# Tuning a minibinder against Clostridium YtxC

Target, the putative sporulation protein YtxC (possibly a single domain): MYKRQIIDSSNIYYMNKKNEIMDEILECIRETDEINIEGFLTFRTKSLEKKLKVIIEKVVEEYIVEKEYNEFIKLLKYFVNIQESRIDEVNIIIYKDGNYIIKDKNGIDITKELFKEFVSNNMSLEINLDDILISGLITYCPEKIVIHCVENCLNKELINTINNVFLKKVVYCNNCETCRKINKQYRE

Starting minibinder: MRRRSDSRREERRRRDEFAQSILEFLVEQRARRRNSGSGGSSSRRRRRFAFREQIEELQALLEEFEEA

Co-folded model of the target and the binder:
């Protein structure tokens, strides 16, 4: 109850204060790629120093993680741009349960070929199939990626990453024969 | 013939190595996002150092791929 009630009425006040602090932190980070937390707290009153420090540290960490991810994406975009394509077209077909299969332009299922090398070498409990898909797409560097029934995807971050790396090579489909069969199956 | 075979095998090895590094990075980043904001400043400093090492490794592999 405490957290939910705070979100309702106090949410605008909390969000505005968080945004102001975030803007000041981002300006400092932009100049030096880090922040002097002690200097920032010295400028403010000490009455809420402890709570403010926790919020600042959380905001800084979130920003750094996001900046690092964007740096990684830039490297992937560059790699894809300089690499020769190994396949013309990849079709990612997403069923309503969120599972997907991968087919080439001739309709041949290539899912196992994409995943086989990574699964046998990475039998860790932490491995997500979406991460294997991303790595496989970058390795094959398709000329075109067609995502069928994207609305069925449970992991929106996967779709965003594919878009960010492959850009104009990504095309969405919702009305081909395969898409219609997927939608028809779920009517029953 | 022998040269073509060695060149293609070496290129495939570099691609596989880069793909493995990408996968390891994605796994680590997913773990970091779940744990963001936890720990103190020394824990945060260690995570940034590890990220820099992973990025430098990826950049080095990318430079080898460009040279080929």
């Amino acid at each position: 109850m405490y957290k939910r009630q705070i979100i309702d009425s106090s949410n605008i006040y909390y969000m505005n204060k968080k945004n102001e602090i975030m803007d000041e932190i981002l300006e400092c980070i932009r100049e030096t790629d880090e922040i002097n937390i002690e200097g920032f707290l010295t400028f403010r009153t000490k009455s809420l120093e402890k709570k403010l420090k926790v919020i600042i540290e959380k905001v800084v960490e979130e920003y750094i993680v996001e900046k690092e991810y964007n740096e990684f994406i830039k490297l992937l975009k560059y790699f894809v741009n300089i690499q020769e394509s190994r396949i013309d077209e990849v079709n990612i077909i997403i069923y309503k349960d969120g599972n997907y299969i991968i087919k080439d332009k001739n309709g041949i299922d290539i899912t196992k070929e994409l995943f086989k090398e990574f699964v046998s070498n990475n039998m860790s409990l932490e491995i997500n199939l979406d991460d294997i898909l991303i790595s496989g797409l970058i390795t094959y560097c398709p000329e075109k990626i067609v995502i069928h029934c994207v609305e069925n995807c449970l992991n929106k971050e996967l779709i965003n990453t594919i878009n960010n790396v492959f850009l104009k090579k990504v095309v969405y489909c919702n009305n081909c024969e395969t898409c219609r069969k997927i939608n028809k199956q779920y009517r029953e | 013939m022998r040269r073509r075979s060695d060149s293609r095998r070496e290129e495939r090895r570099r691609r596989d190595e880069f793909a493995q590094s990408i996968l390891e990075f994605l796994v680590e980043q997913r773990a970091r996002r779940r744990n963001s904001g936890s720990g103190g400043s020394s824990s945060r400093r260690r995570r940034r150092f590890a990220f820099r090492e992973q990025i430098e490794e990826l950049q080095a592999l990318l430079e080898e791929f460009e040279e080929a």

The binder's two helices lie against a mostly helical site, where the target's Phe72, Leu75, Phe79 and Phe118 offer hydrophobic surface and its Glu61, Glu68, Glu71 and Asp131 supply negative charge. None of these binders has been made or assayed, so every structure and outcome is computed. All replacements are in the binder.

## R30E and Q59E

Arg30 forms a salt bridge with the target's Asp131, while Gln59 rests on its Leu75. What happens when both become glutamate?

Result: Predicted affinity decreases, and the binder cannot be placed reliably. Extra negative charge may suit this site poorly, but either replacement could be responsible.

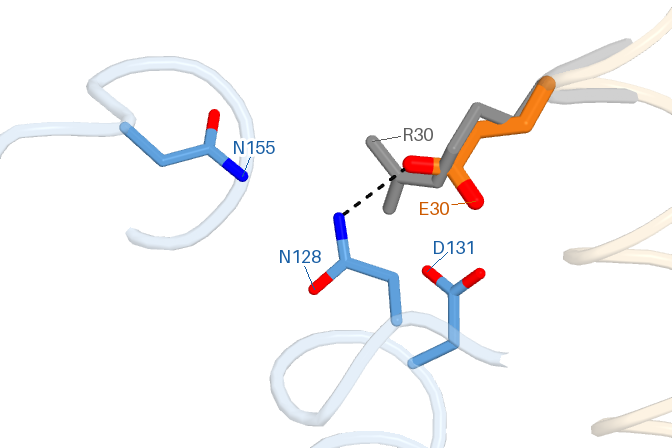
R30E near the target's Asn128 and Asp131, with the old side chain gray, the new one orange and target residues blue. The close-ups each come from a single predicted structure, whose polar contacts are dashed; the description keeps to bonds found in a majority of the models.

## R44L and E66G

Arg44 lies against the target's Glu61, and Glu66 hydrogen-bonds to its Tyr78. How do leucine and glycine compare?

Result: The pair is predicted to be neutral and is not kept. Leu44 still touches Glu61, whereas Gly66 has no lasting contact, suggesting that the Tyr78 hydrogen bond is dispensable.

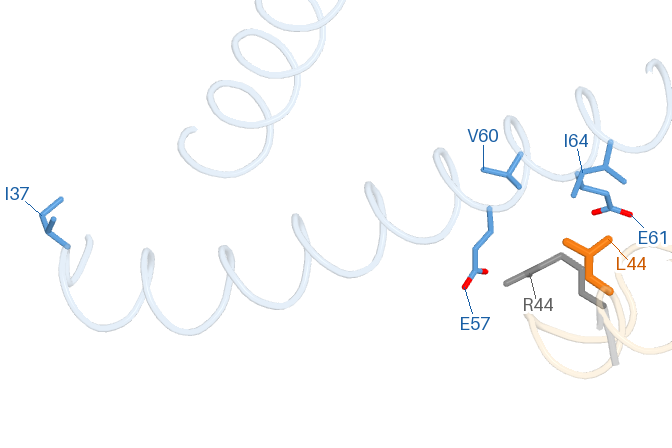
R44L beside the target's Glu57, Glu61 and Ile64.

## F25D and R32Q

Phe25 packs against the target's Phe72, and Arg32 pairs with its Glu61 and Glu68. What do aspartate and glutamine do here?

Result: The modelled interaction gets weaker, with no trustworthy pose. Putting a charge against an aromatic ring is a plausible cost, though the glutamine may contribute.

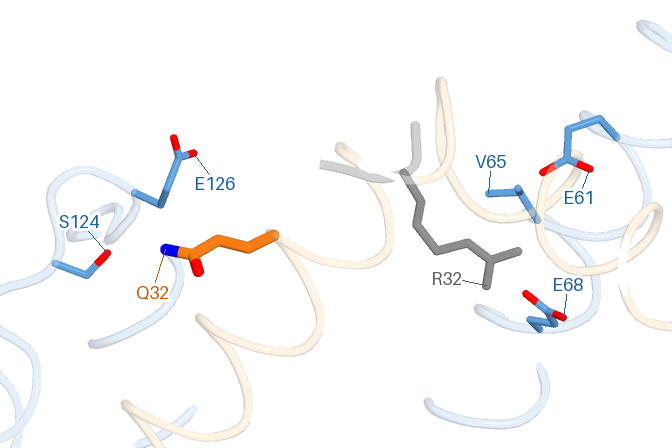
R32Q, laid onto the earlier pose, near the target's Glu61, Val65 and Glu68.

## R30D and R47E

Arg30 and Arg47 form salt bridges with the target's Asp131 and Glu61, respectively. What follows from reversing both charges?

Result: The reversals are predicted to be tolerated, but are not adopted. Asp30 sits near the like-charged Asp131 and Glu47 loses contact, while the binder's Ile22 and Phe65 gain packing against the target's Phe72 and Ile82. Neither bridge seems essential, so losing the one at position 30 hardly explains the R30E and Q59E outcome.

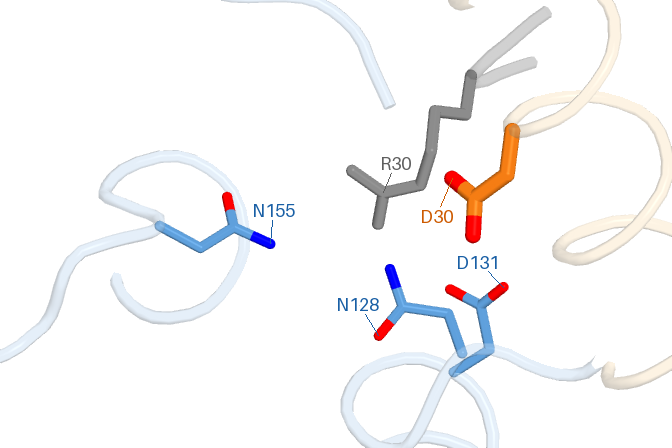
R30D near the target's Asn128 and Asp131.

## L26M and L62V

Leu26 touches the target's Phe72, Asp131 and Ile134, and Leu62 its Tyr78 and Phe79. How do flexible methionine and smaller valine fare?

Result: Predicted affinity increases, making this variant the best design so far. Met26 keeps the same partners, and Val62 adds the target's Leu75. A snugger hydrophobic fit is likely, though the two effects cannot be separated.

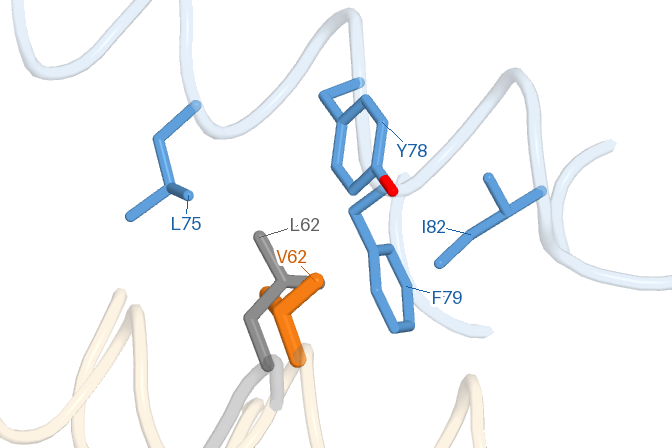
L62V among the target's Leu75, Tyr78, Phe79 and Ile82.

## A19G and M26L

Ala19 rests on the target's Phe118 and makes a backbone hydrogen bond to its Ser135; Met26 touches its Phe72, Asp131 and Ile134. What if the first becomes glycine and the second reverts?

Result: Predicted affinity barely moves, so Ala19 and Met26 stay. Gly19 only grazes the target, but the backbone of the binder's Leu23 takes over the bond to Ser135. Leu26 regains its old contacts, hinting that methionine is not required.

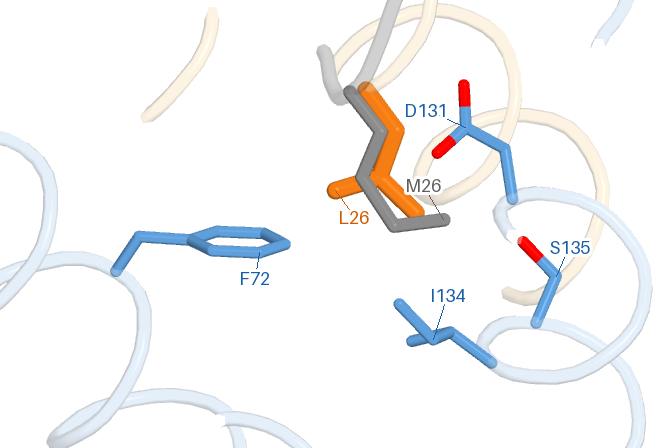
M26L beside the target's Phe72, Asp131 and Ile134.

## I55L and E66Y

Ile55 sits on the target's Phe72 and Leu75, while Glu66 hydrogen-bonds to its Tyr78 and touches its Ile82. What is the effect of leucine and tyrosine?

Result: This combination is predicted to be deleterious, and its pose is uncertain. Altered branching at 55 or a bulky ring at 66 might disturb the fit.

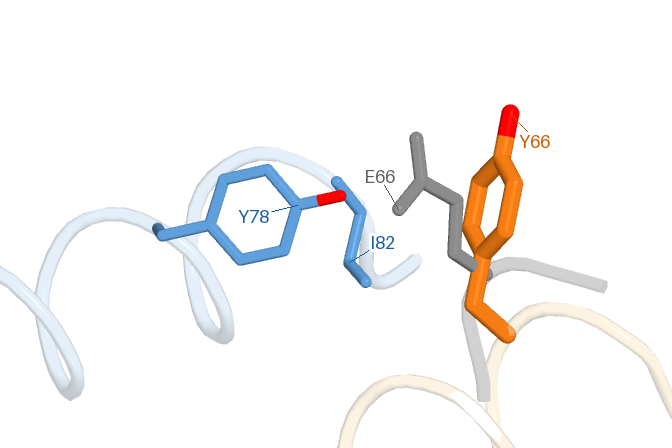
E66Y near the target's Tyr78 and Ile82.

## R34E, F51Y and F65I

Arg34 pairs with the target's Glu126, Phe51 lies across its Glu68 and Glu71, and Phe65 meets its Phe79. How does the binder respond when all three change?

Result: The modelled interaction gets weaker, leaving no dependable pose. Charge repulsion at 34, an added hydroxyl at 51 and a lost ring at 65 are all possible causes.

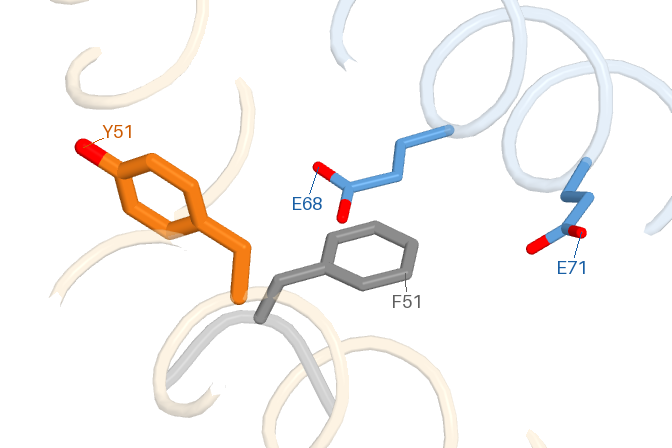
F51Y beside the target's Glu68 and Glu71.

## L23F and I55Q

Leu23 nestles among the target's Phe118, Asp131 and Ile132, and Ile55 covers its Phe72 and Leu75. What comes of enlarging one and making the other polar?

Result: The variant is predicted to be damaging, and its placement is doubtful. Phenylalanine may crowd its surroundings, or glutamine may cover hydrophobic surface poorly.

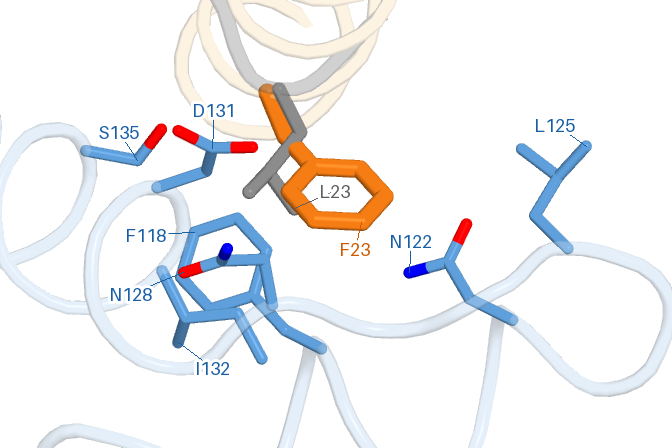
L23F near the target's Phe118, Asp131, Ile132 and Ser135.

## F18Y and R52L

Phe18 contacts the target's Leu76 and Phe79, and Arg52 forms a salt bridge with its Glu71. How do tyrosine and leucine perform?

Result: Predicted affinity decreases sharply, and no convincing pose emerges. Burying a hydroxyl among hydrophobic residues could be costly, as could losing the bridge.

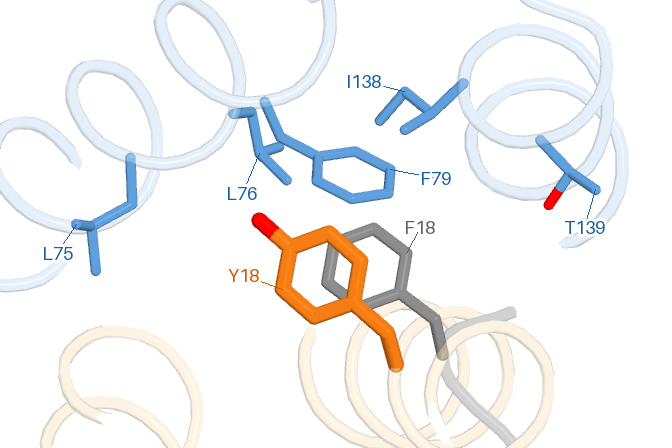
F18Y among the target's Leu76, Phe79 and Ile138.

## Q20L and S36I

Gln20 hydrogen-bonds to the target's Asn122, while Ser36 just brushes its Glu62. What happens when both turn hydrophobic?

Result: The modelled interaction gets much stronger, and both replacements are carried forward. Leu20 and the binder's Leu23 now touch the target's Met123. Ile36 lies against the target's Lys58, Glu61, Glu62 and Val65, and the backbone of the binder's Gly37 hydrogen-bonds to that Glu61. Together they probably extend the buried surface, since even charged side chains have greasy stems to pack against.

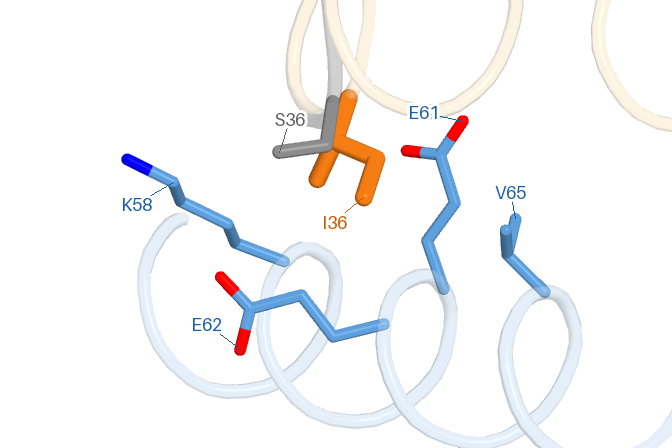
S36I against the target's Lys58, Glu61, Glu62 and Val65.

## I22A and F65Y

Ile22 touches the target's Leu76, Ser135 and Ile138, and Phe65 its Phe79. What results from trimming one and adding a hydroxyl to the other?

Result: Predicted affinity is essentially unchanged, and the variant is set aside. Ala22 meets the target's Phe72 instead, Tyr65 adds its Ile82, and the binder's Arg15 settles against its Phe79, Gln83 and Thr139. These gains may offset the packing lost.

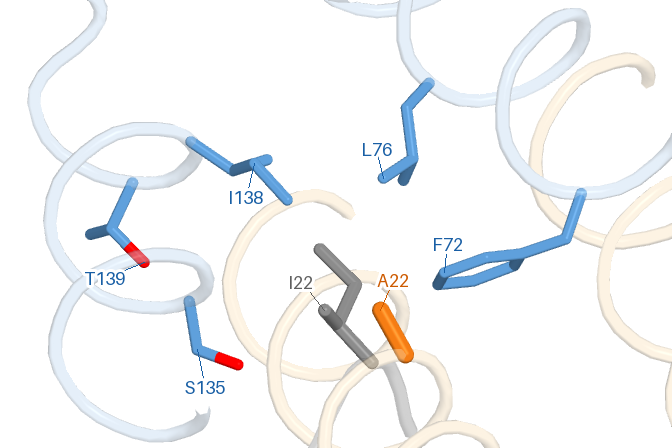
I22A near the target's Phe72, Leu76, Ser135 and Ile138.

## A19N and F51N

Ala19 contacts the target's Phe118 and Ser135, and Phe51 covers its Glu68 and Glu71. What does asparagine do at both positions?

Result: The pair is predicted to be deleterious. Asn19 and Asn51 hydrogen-bond to the target's Thr139 and Glu68, but the binder's Ile55 slips off the target's Phe72 and Leu75. The new bonds apparently fail to repay the lost hydrophobic contact.

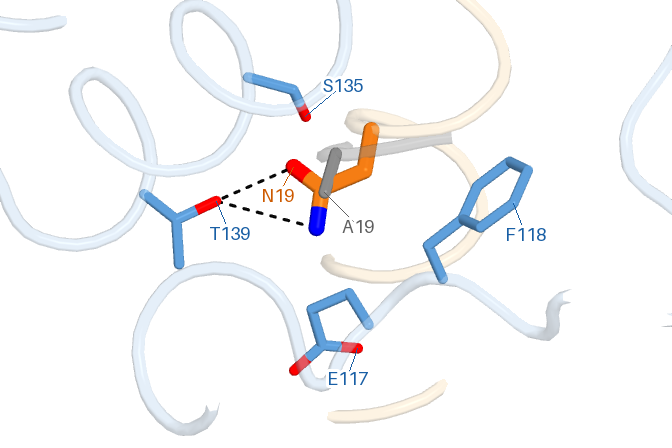
A19N near the target's Phe118, Ser135 and Thr139.

## R32M, I55M and A60S

Arg32 touches the target's Val65 and pairs with its Glu68, Ile55 rests on its Phe72 and Leu75, and Ala60 has no regular partner. How do two methionines and a serine fare?

Result: The trio is predicted to be advantageous and joins the best design so far. Met55 keeps both partners and also reaches the target's Glu71, while Met32 and Ser60 make no lasting contact. Methionine's reach at 55 may help, although no variant isolates it.

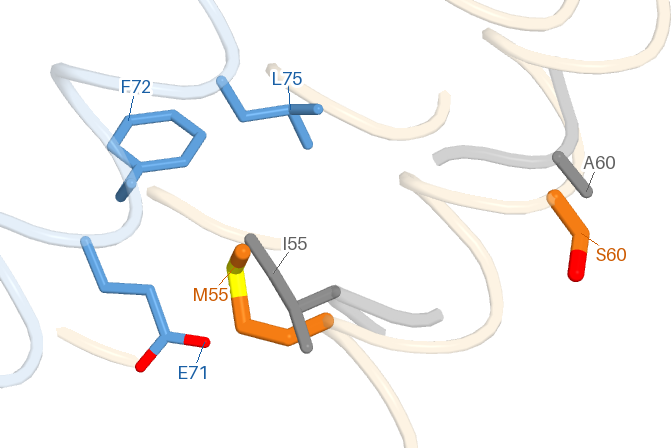
The variant with I55M and A60S, shown near the target's Glu71, Phe72 and Leu75.

## R4E, E11K and R14I

Arg4, Glu11 and Arg14, early in the first helix, have no steady contact with the target. What does replacing them do?

Result: Predicted affinity increases, and all three are kept. The new residues also stay clear of the target, though the binder's Arg15 and Ile22 pick up the target's Phe79 and Ser135, respectively. The contacts do not clearly explain the gain; an indirect effect on the helix is possible.

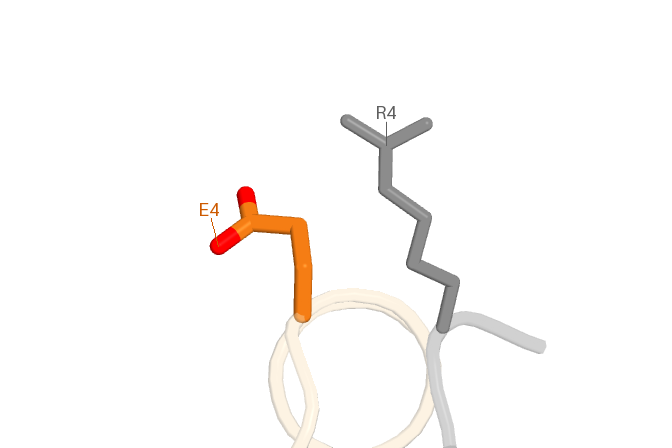
R4E, with the old binder laid onto the new pose and no target residue close enough to draw.

## The overall best design

The best design combines R4E, E11K, R14I, Q20L, L26M, R32M, S36I, I55M, A60S and L62V: MRRESDSRREKRRIRDEFALSILEFMVEQRAMRRNIGSGGSSSRRRRRFAFREQMEELQSLVEEFEEA

Its modelled interaction is far stronger than the starting binder's, and its interface is predicted with confidence.

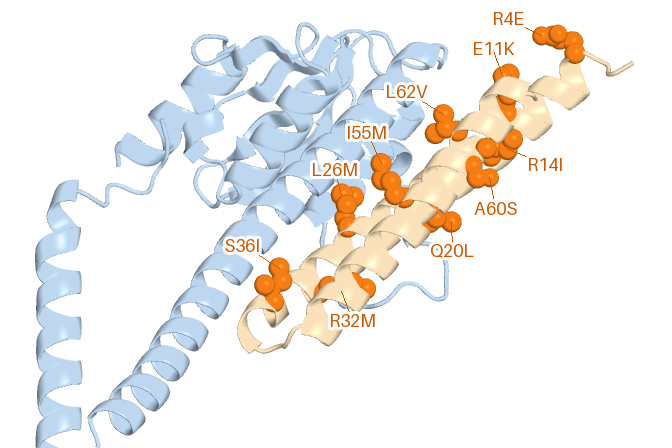
The final complex, with the target pale blue, the binder pale orange and side chains that differ from the start as orange spheres.

## What this target wants

The predictions favor broad hydrophobic coverage. On the binder's first helix, Phe18, Ile22, Phe25 and methionine or leucine at 26 cover the target's Phe72, Leu76, Phe79, Ile134 and Ile138. A small residue at 19 and leucines at 20 and 23 suit the target's Phe118 region, while Ile36 extends the interface to its Val65. On the second helix, Phe51, Met55, Leu58, Val62 and Phe65 follow the target from Glu68 to Ile82.

Binder arginines, including Arg48 and Arg52, complement the acidic rim, although the salt bridges from 30, 32 and 47 appear expendable. The predictions argue against acidic or amide side chains at the packing positions 19, 25, 51 and 55, and call for caution with phenylalanine at 23 and especially with F18Y combined with R52L. Each warning comes from a variant with more than one replacement, so blame for any single position remains an inference.